# Side-chain swaps in an antibody Fv against ThiS

The target is the thiamine biosynthesis protein ThiS: MIKLRILNETGHTQLMVTAEEIQEQIETHPTHWVFIDGEMVAREEITEINWETVESVDLTPAIVGGSL

The starting Fv, numbered sequentially along each chain: VH: EVQLVESGPALVKPTQTLTLTCSFSGFSLDTDRTQVSWIRQPPGKALEWLALILYLQGSDYITYSSSLKTRLTISKDTSKSQVVLTMTNMDPVDTATYYCARTVHDPDDPNKIDMLWGRGTLVTVSS VL: QPVLTQPPSASGTPGQRVTISCSGSSSNTDLGDVSWYQQVPGTAPKLLIYGDSNRLSGVPDRFSGSKSATSASLAISGLQSEDEADYYCAADWSPNVPDWVFGGGTKLTVL

A model of the two together, with the target as the first chain:
Amino acid sequence: MIKLRILNETGHTQLMVTAEEIQEQIETHPTHWVFIDGEMVAREEITEINWETVESVDLTPAIVGGSL
Amino acid sequence: EVQLVESGPALVKPTQTLTLTCSFSGFSLDTDRTQVSWIRQPPGKALEWLALILYLQGSDYITYSSSLKTRLTISKDTSKSQVVLTMTNMDPVDTATYYCARTVHDPDDPNKIDMLWGRGTLVTVSS
Amino acid sequence: QPVLTQPPSASGTPGQRVTISCSGSSSNTDLGDVSWYQQVPGTAPKLLIYGDSNRLSGVPDRFSGSKSATSASLAISGLQSEDEADYYCAADWSPNVPDWVFGGGTKLTVL
């Protein structure tokens, strides 16, 4: 089980999920940025992730102002 | 008053690891929506973003320039008010002025920001 | 790898309006949020415009930014000699291309 945190403008949702469920959430949040153990991962690299070593995934909305 | 100062070696030999420190005063690195970035500029050339660390809703989020990702590590020490960048395997083409910059987003309007740059530190890579 | 293209130079006389363009590497790739930076030679850059069109506090209102899907523009009206500087656009791309990228810069000369 992996901790999933989905941020929005006012707070976040936190779930404990399987790696398959994380990949489903990534697909259903196409405008969110993906962070694995605190580090940005390009969506094209998701298939290369060793999920057995992953403790947390965060999905963040884009943040205006020249970066995230 | 918020201030940022970059520090590190002025001269580095090829293949060595560069360590740069951005020291802060006047704010906490654990202020929500605080972002610290590293940017460099080779003499007479364009700006190039290197890395950032963002504190958001209790967590740190890190991203690196995709072309330099394997050579970069950014870290934060809130108790020392420092952000540290390391860059491995330095080469003469990495000669540049290195800047740190702080961006803060308004908690009530995420489209509203304030930004402050350090003065920069020149790093020359030469044998 | 995304690239932002700017004209290498621009010029105008005092009182004129000048524009500096910033274009993405592909017409089918949308820009993320665009920001604009001014750099007077020998100094650190400073942010002028963020979030496509928002001026940072203390930036004169003669500076304005605009964006379409694939390009952005910085306009400077009422040009002054102190506006002579290098200007950079920057954009983050979509979540599928998560780099923060600067344009090559435009040297503005005030004649």

Every structure here is a computed model of target and binder together, and every outcome is a prediction from those models, not a measurement.

## Heavy Q35E and light P95L

With heavy Q35E and light P95L, the design is inferior to the starting Fv by the score. In CDR-H1, heavy Gln35 grazes Ser67 and Leu68 at the target's C-terminus, while glutamate reaches only Ser67. In CDR-L3, leucine rests on target Thr31 as proline did. The new charge or the loss of proline's rigidity could be responsible.

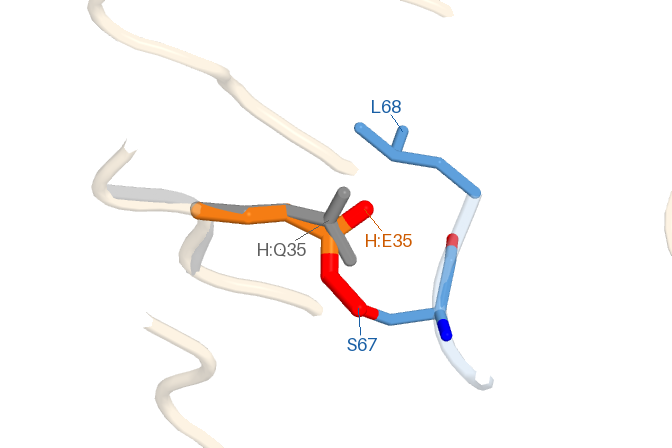
Heavy Q35E near target Ser67 and Leu68, with the old side chain gray, the new one orange and the target's residues blue. Here and below, any dashes link polar atoms that lie close in one sampled model; the discussion ignores those that don't recur across predictions.

## Heavy S59Y, light P95F and light P98Y

Heavy S59Y, light P95F and light P98Y leave the design far inferior. Heavy Tyr59, in CDR-H2, keeps serine's hydrogen bond to target Arg5, and light Phe95 stays on Thr31. Light Tyr98, however, loses proline's contact with target Trp33. Elsewhere, heavy Gln57 gives up a hydrogen bond to Arg5, and heavy Tyr64 and Lys69 both let go of target Glu39. The added bulk may disturb how the Fv sits.

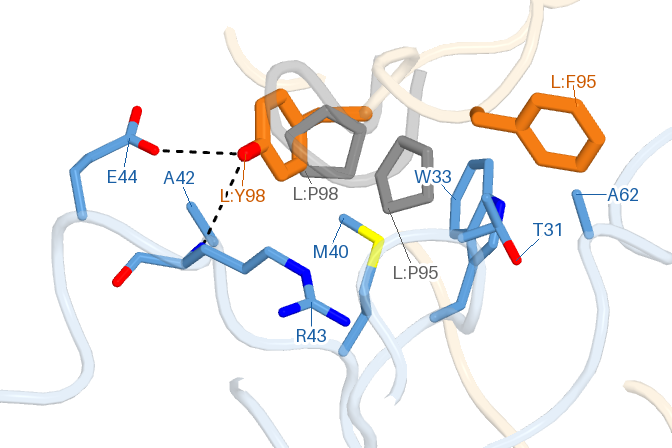
Light P98Y and P95F among target Thr31, Trp33, Met40 and Ala42.

## Heavy H105K, light P95G and light P98L

By the score, heavy H105K with light P95G and P98L is far inferior. The old residues lie against target Ile63, Thr31 and the Trp33/Met40/Ala42 patch, respectively. The new complex cannot be modelled reliably, so there are no contacts to compare. Removing both prolines might leave CDR-L3 too flexible.

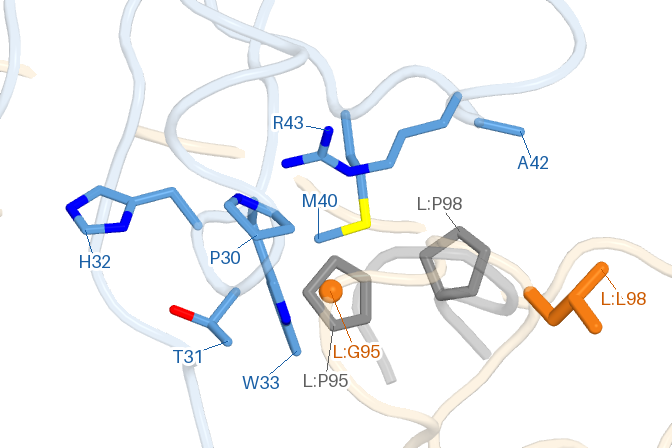
Light P95G and P98L with target Thr31, Trp33, Met40 and Ala42.

## Heavy D60Y, light S35D and light P95Y

Combining heavy D60Y, light S35D and light P95Y gives an inferior design. Heavy position 60 only brushes target Gly38 either way, and light Asp35, in CDR-L1, skims the target's tail. Light Tyr95 keeps Thr31 and adds packing on target Ala62 and a backbone hydrogen bond to Trp33. These apparent gains do not explain the result.

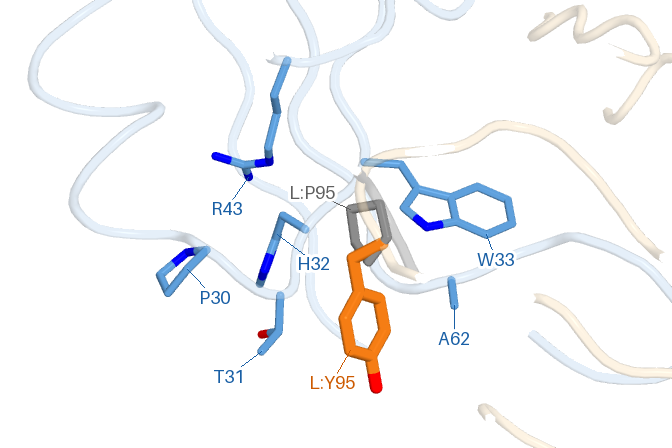
Light P95Y near target Thr31, Trp33 and Ala62.

## Heavy G58P and light W100F

The design carrying heavy G58P and light W100F is far inferior, with no dependable placement on the target. Heavy Gly58 sits near target Arg5, between hydrogen-bonding residues of CDR-H2, and proline may forbid a backbone shape that glycine allows. Light Trp100 lies against target Gly66, where phenylalanine would offer a smaller face.

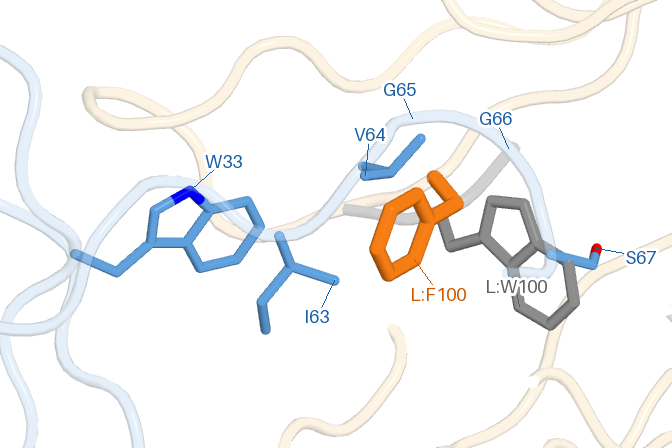
Light W100F beside target residues Ile63 to Ser67.

## Heavy L52M and heavy Y61G

Heavy L52M plus Y61G is far inferior by the score, and the predicted binding arrangement is uncertain. Heavy Leu52 originally meets target Leu68. Heavy Tyr61 covers Phe35, Asp58 and Thr60 on the target's strands and hydrogen bonds to Asp58. Glycine offers neither ring nor hydroxyl, making it the likelier cause, though the swaps are not separated.

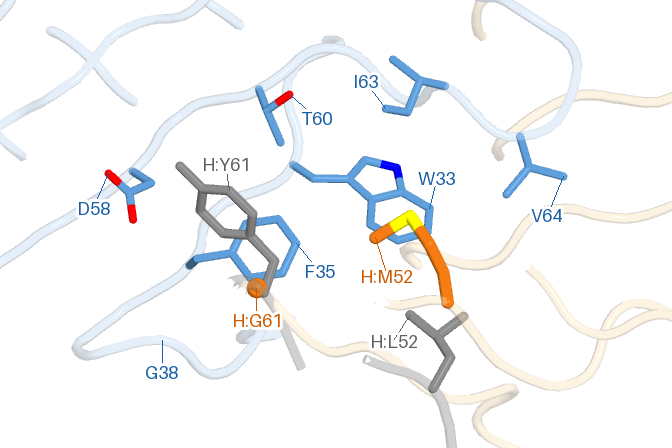
Heavy Y61G and L52M with target Phe35, Asp58, Thr60 and Ile63.

## Heavy I113R, light S35F and light D92E

Heavy I113R, light S35F and light D92E leave the design about level with the starting Fv. In CDR-H3, arginine trades isoleucine's packing on target Gly65 for packing and a hydrogen bond at Ser67. Light Glu92 reaches target Gly66, while light Phe35 finds no lasting partner. Other heavy residues pick up target Ile63, Val64 and Leu68, but the extra contact brings no net benefit.

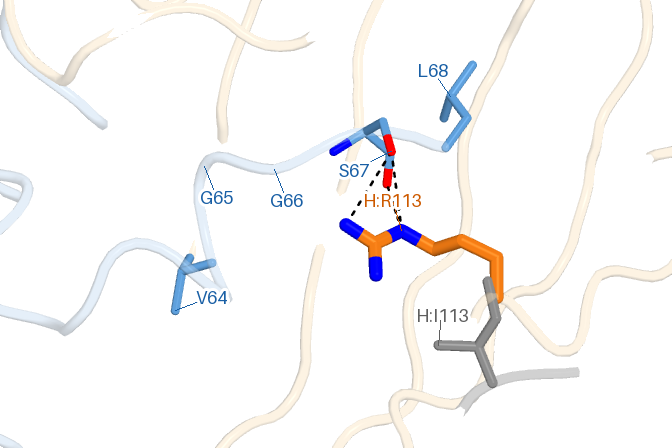
Heavy I113R alongside target Gly65, Gly66 and Ser67.

## Heavy L54I and light P98I

The score puts heavy L54I with light P98I roughly on a par with the start. Heavy Ile54 has a looser hold on target Ile63 than leucine had, and light Ile98 keeps Met40 but leaves Trp33 and Ala42. Both positions stay hydrophobic, which may be why the thinner packing is tolerated.

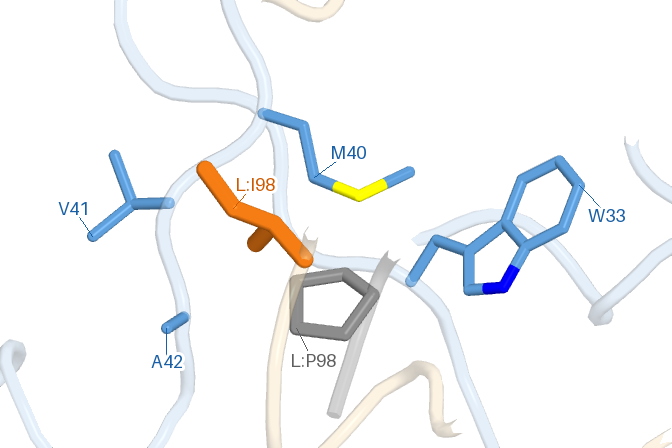
Light P98I facing target Trp33, Met40 and Ala42.

## Light G51H and light P95M

Light G51H and P95M produce an inferior design. In CDR-L2, glycine hardly reaches target Gly65, whereas histidine hydrogen bonds to the backbone of Ser67 and Leu68 and leans on Leu68. Light Met95 retains target Thr31. The Fv also shifts on the target, so the new bonds may come at the expense of overall fit.

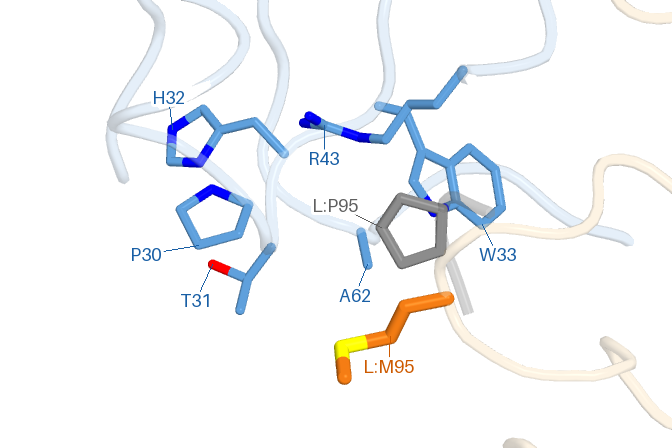
Light P95M near target Pro30, Thr31 and Trp33.

## Heavy H105K and light P95R

Pairing heavy H105K with light P95R is inferior by the score. Heavy Lys105 meets target Leu68 instead of Ile63, and light Arg95 loses steady contact altogether. The Fv moves, gaining light-chain contacts along the tail while heavy Tyr64 and Lys69 part from target Glu39. This is another setback involving light Pro95, which suggests its ring helps shape the loop.

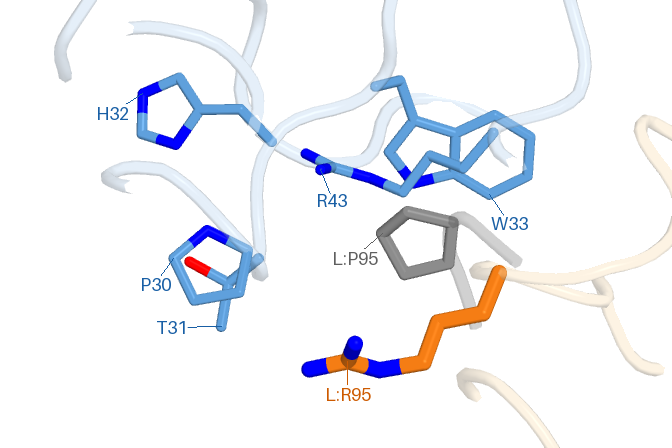
Light P95R with target Thr31, His32 and Trp33.

## Heavy S59R and heavy T103D

Heavy S59R with T103D comes out inferior. Arginine exchanges serine's hydrogen bond to target Arg5 for one to Ser56 and a salt bridge with Asp58. Heavy position 103, in CDR-H3, merely skims the target's glycines before and after, so aspartate puts a charge there with no evident partner. That may outweigh the salt bridge.

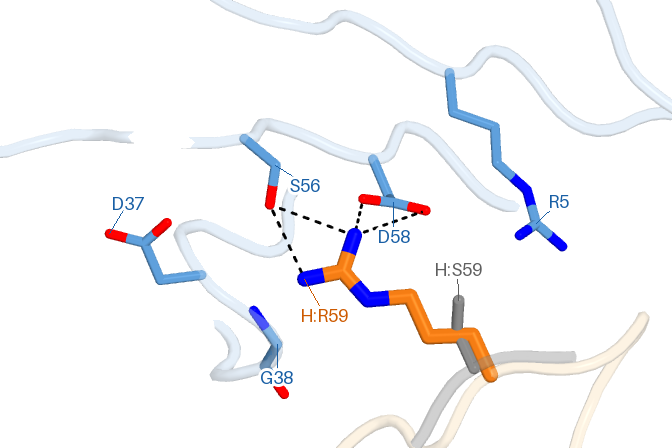
Heavy S59R among target Arg5, Ser56 and Asp58.

## Heavy R33F and light P98T

With heavy R33F and light P98T, the design is far inferior and the model finds no convincing arrangement. Heavy Arg33, in CDR-H1, has only a faint contact with target Glu9, though phenylalanine removes any charge attraction. Polar threonine may be a poor match for the hydrophobic patch under light Pro98.

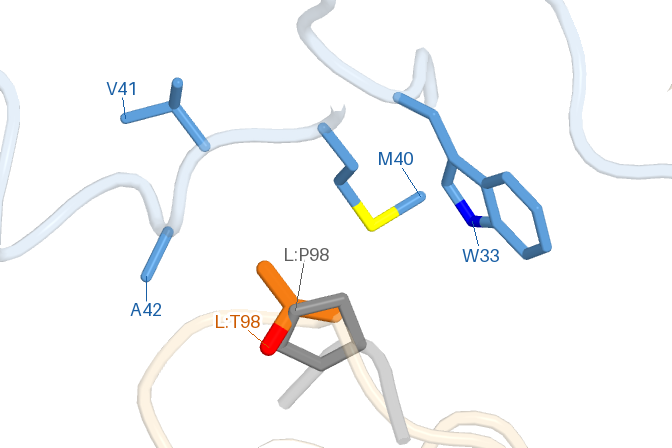
Light P98T with target Trp33, Met40, Val41 and Ala42.

## Heavy I113L and light P98W

The score rates heavy I113L plus light P98W inferior. Heavy Leu113 fails to keep isoleucine's contact with target Gly65. Light Trp98 holds Trp33 and Met40 but loses Ala42, and heavy Lys69 switches its salt bridge from target Glu39 to Glu45. As with tyrosine, a big ring at light 98 accompanies a disturbance at Glu39, hinting at crowding.

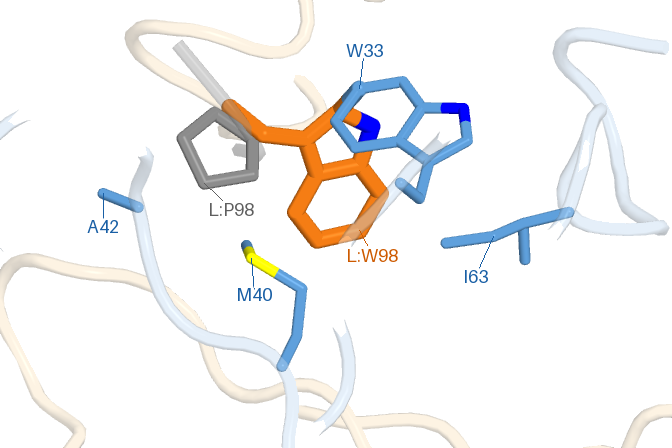
Light P98W against target Trp33 and Met40, near Ala42.

## Heavy S59R and heavy N111D

Heavy S59R, now joined by N111D, is about equal to the starting Fv. Heavy Arg59 again pairs with target Asp58, but it also lies against Arg5 and near Lys3, so attraction and repulsion may cancel. Heavy 111 makes no lasting contact in either form. The comparison points tentatively to heavy T103D as the earlier liability.

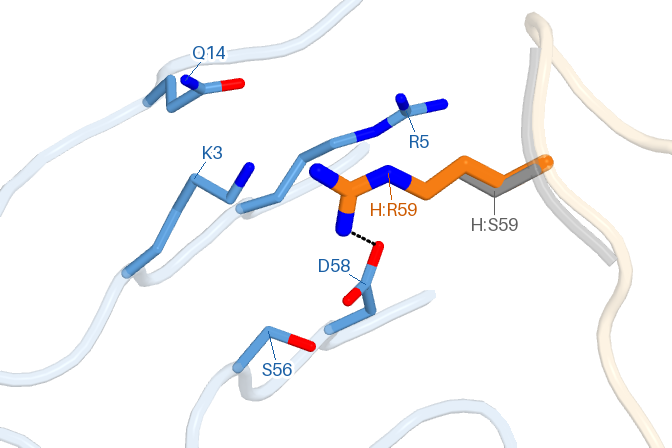
Heavy S59R near target Lys3, Arg5 and Asp58.

## Light D92R, light N96T and light P98I

Light D92R, N96T and P98I make the design superior by the score, and it becomes the best design so far. Light Arg92 lies on target Trp33, which aspartate only grazed; arginine's flat, charged group suits an aromatic face. Light Ile98 leaves Trp33 but spans target Met40, Val41 and Ala42. Light Thr96, like asparagine, just brushes Arg43 and Glu44, and heavy His105 gains target Val64. P98I brought no gain alongside heavy L54I, so its benefit, if any, may depend on its companions.

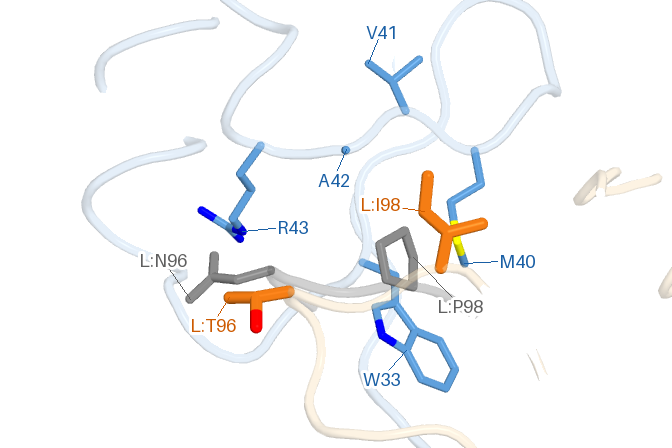
Light P98I and N96T beside target Trp33 and Met40 to Arg43.

## Heavy M115N and light D99R

Adding heavy M115N and light D99R yields a design superior to the best so far, and both swaps are kept. In CDR-H3, methionine's faint contact with target Leu68 becomes a hydrogen bond from asparagine to that residue's backbone. Light Asp99 had no steady partner, but arginine forms a salt bridge with target Glu45 and a hydrogen bond to the Met40 backbone. Heavy Gln35 also bonds to the Ser67 backbone, although heavy Gln57 loses its bond to target His12. Both swaps plausibly help by supplying donors to available oxygens.

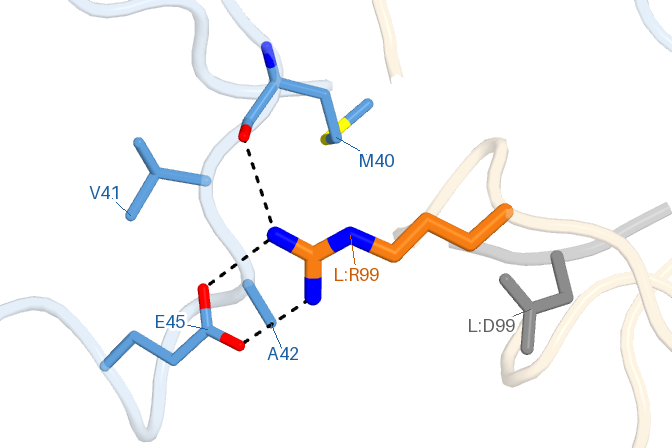
Light D99R with target Met40 and Glu45.

## Heavy Y55F and heavy H105Y

Heavy Y55F and H105Y are together superior again, making this the best design so far. Heavy 55 stays clear of the target either way. Heavy His105, which by now rests on target Val64 and bonds to the Gly65 backbone, gives way to a tyrosine lying on Ile63 and Gly66. Heavy Asn115, heavy Trp117 and light Asp33 gain hydrogen bonds to the tail, while heavy Thr103 loses one and some packing on Val64 goes. The broader ring may seat the tail better, though an indirect effect of Y55F is possible.

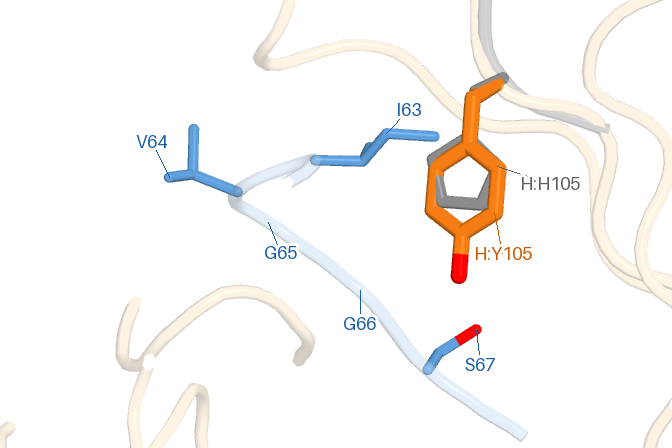
Heavy H105Y along target Ile63, Val64, Gly65 and Gly66.

## Heavy Q35E and light V97K

Against the best design so far, heavy Q35E with light V97K is inferior. Heavy Glu35 loses glutamine's hydrogen bond to the target Ser67 backbone, perhaps because a carboxylate cannot donate one. Light Lys97 abandons valine's packing on target Ala42 and only skims Trp33 and Glu44. Despite some heavy-chain gains, light Asp33 and Arg92 lose bonds to the target backbone, and light Thr96 leaves Thr31. Neither swap is kept.

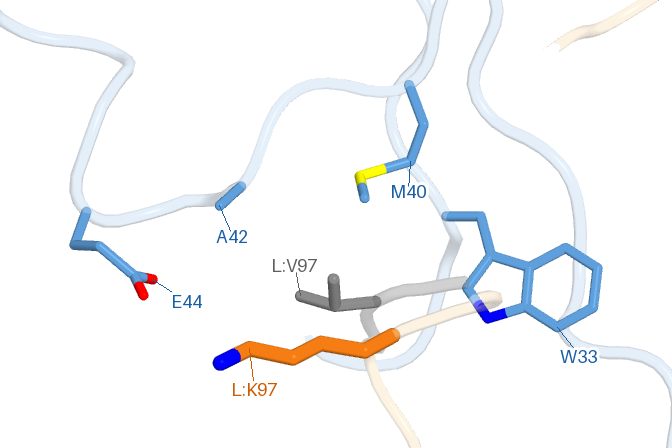
Light V97K near target Trp33, Ala42 and Glu44.

## The resulting Fv

The best design overall carries heavy Y55F, H105Y and M115N with light D92R, N96T, P98I and D99R. It is far superior to the start by the score, and its interface is predicted with confidence.

Its sequence is: VH: EVQLVESGPALVKPTQTLTLTCSFSGFSLDTDRTQVSWIRQPPGKALEWLALILFLQGSDYITYSSSLKTRLTISKDTSKSQVVLTMTNMDPVDTATYYCARTVYDPDDPNKIDNLWGRGTLVTVSS VL: QPVLTQPPSASGTPGQRVTISCSGSSSNTDLGDVSWYQQVPGTAPKLLIYGDSNRLSGVPDRFSGSKSATSASLAISGLQSEDEADYYCAARWSPTVIRWVFGGGTKLTVL

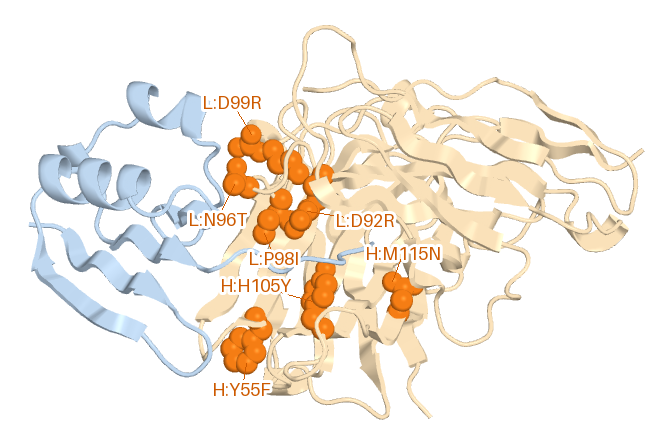
The whole final complex, with the target pale blue, the binder pale orange and side chains that differ from the start as orange spheres.

## What ThiS wants from a binder

The predictions favor surrounding the target's tail, Ile63 to Leu68, with aromatic faces and hydrogen-bonding groups. Heavy Tyr105 and Trp117 and light Tyr37, Trp100 and Phe102 supply the rings. Heavy Gln35, Thr103 and Asn115 and light Asp33 and Arg92 supply polar partners, many for the tail's backbone.

On the target's strands, the models favor heavy Tyr61 over Phe35, Asp58 and Thr60, with small, polar heavy Ser59 at Arg5. Heavy Ile62 pairs its backbone with target Gly38 and Met40, while heavy Tyr64 and Lys69 hold Glu39. In CDR-L3, light Val97 and Ile98 provide compact hydrophobic side chains for target Trp33, Phe35, Met40 and Ala42, and light Arg99 provides a positive charge for Glu45.

The predictions discourage replacing light Pro95, stripping heavy Tyr61, putting large rings at light 98, and placing glutamate at heavy 35 or lysine at heavy 105. Since swaps always came in groups, these preferences are inferences. Extra contacts alone do not reliably improve the score, and the favored designs pair suitable chemistry with an intact hold on the rest of the target.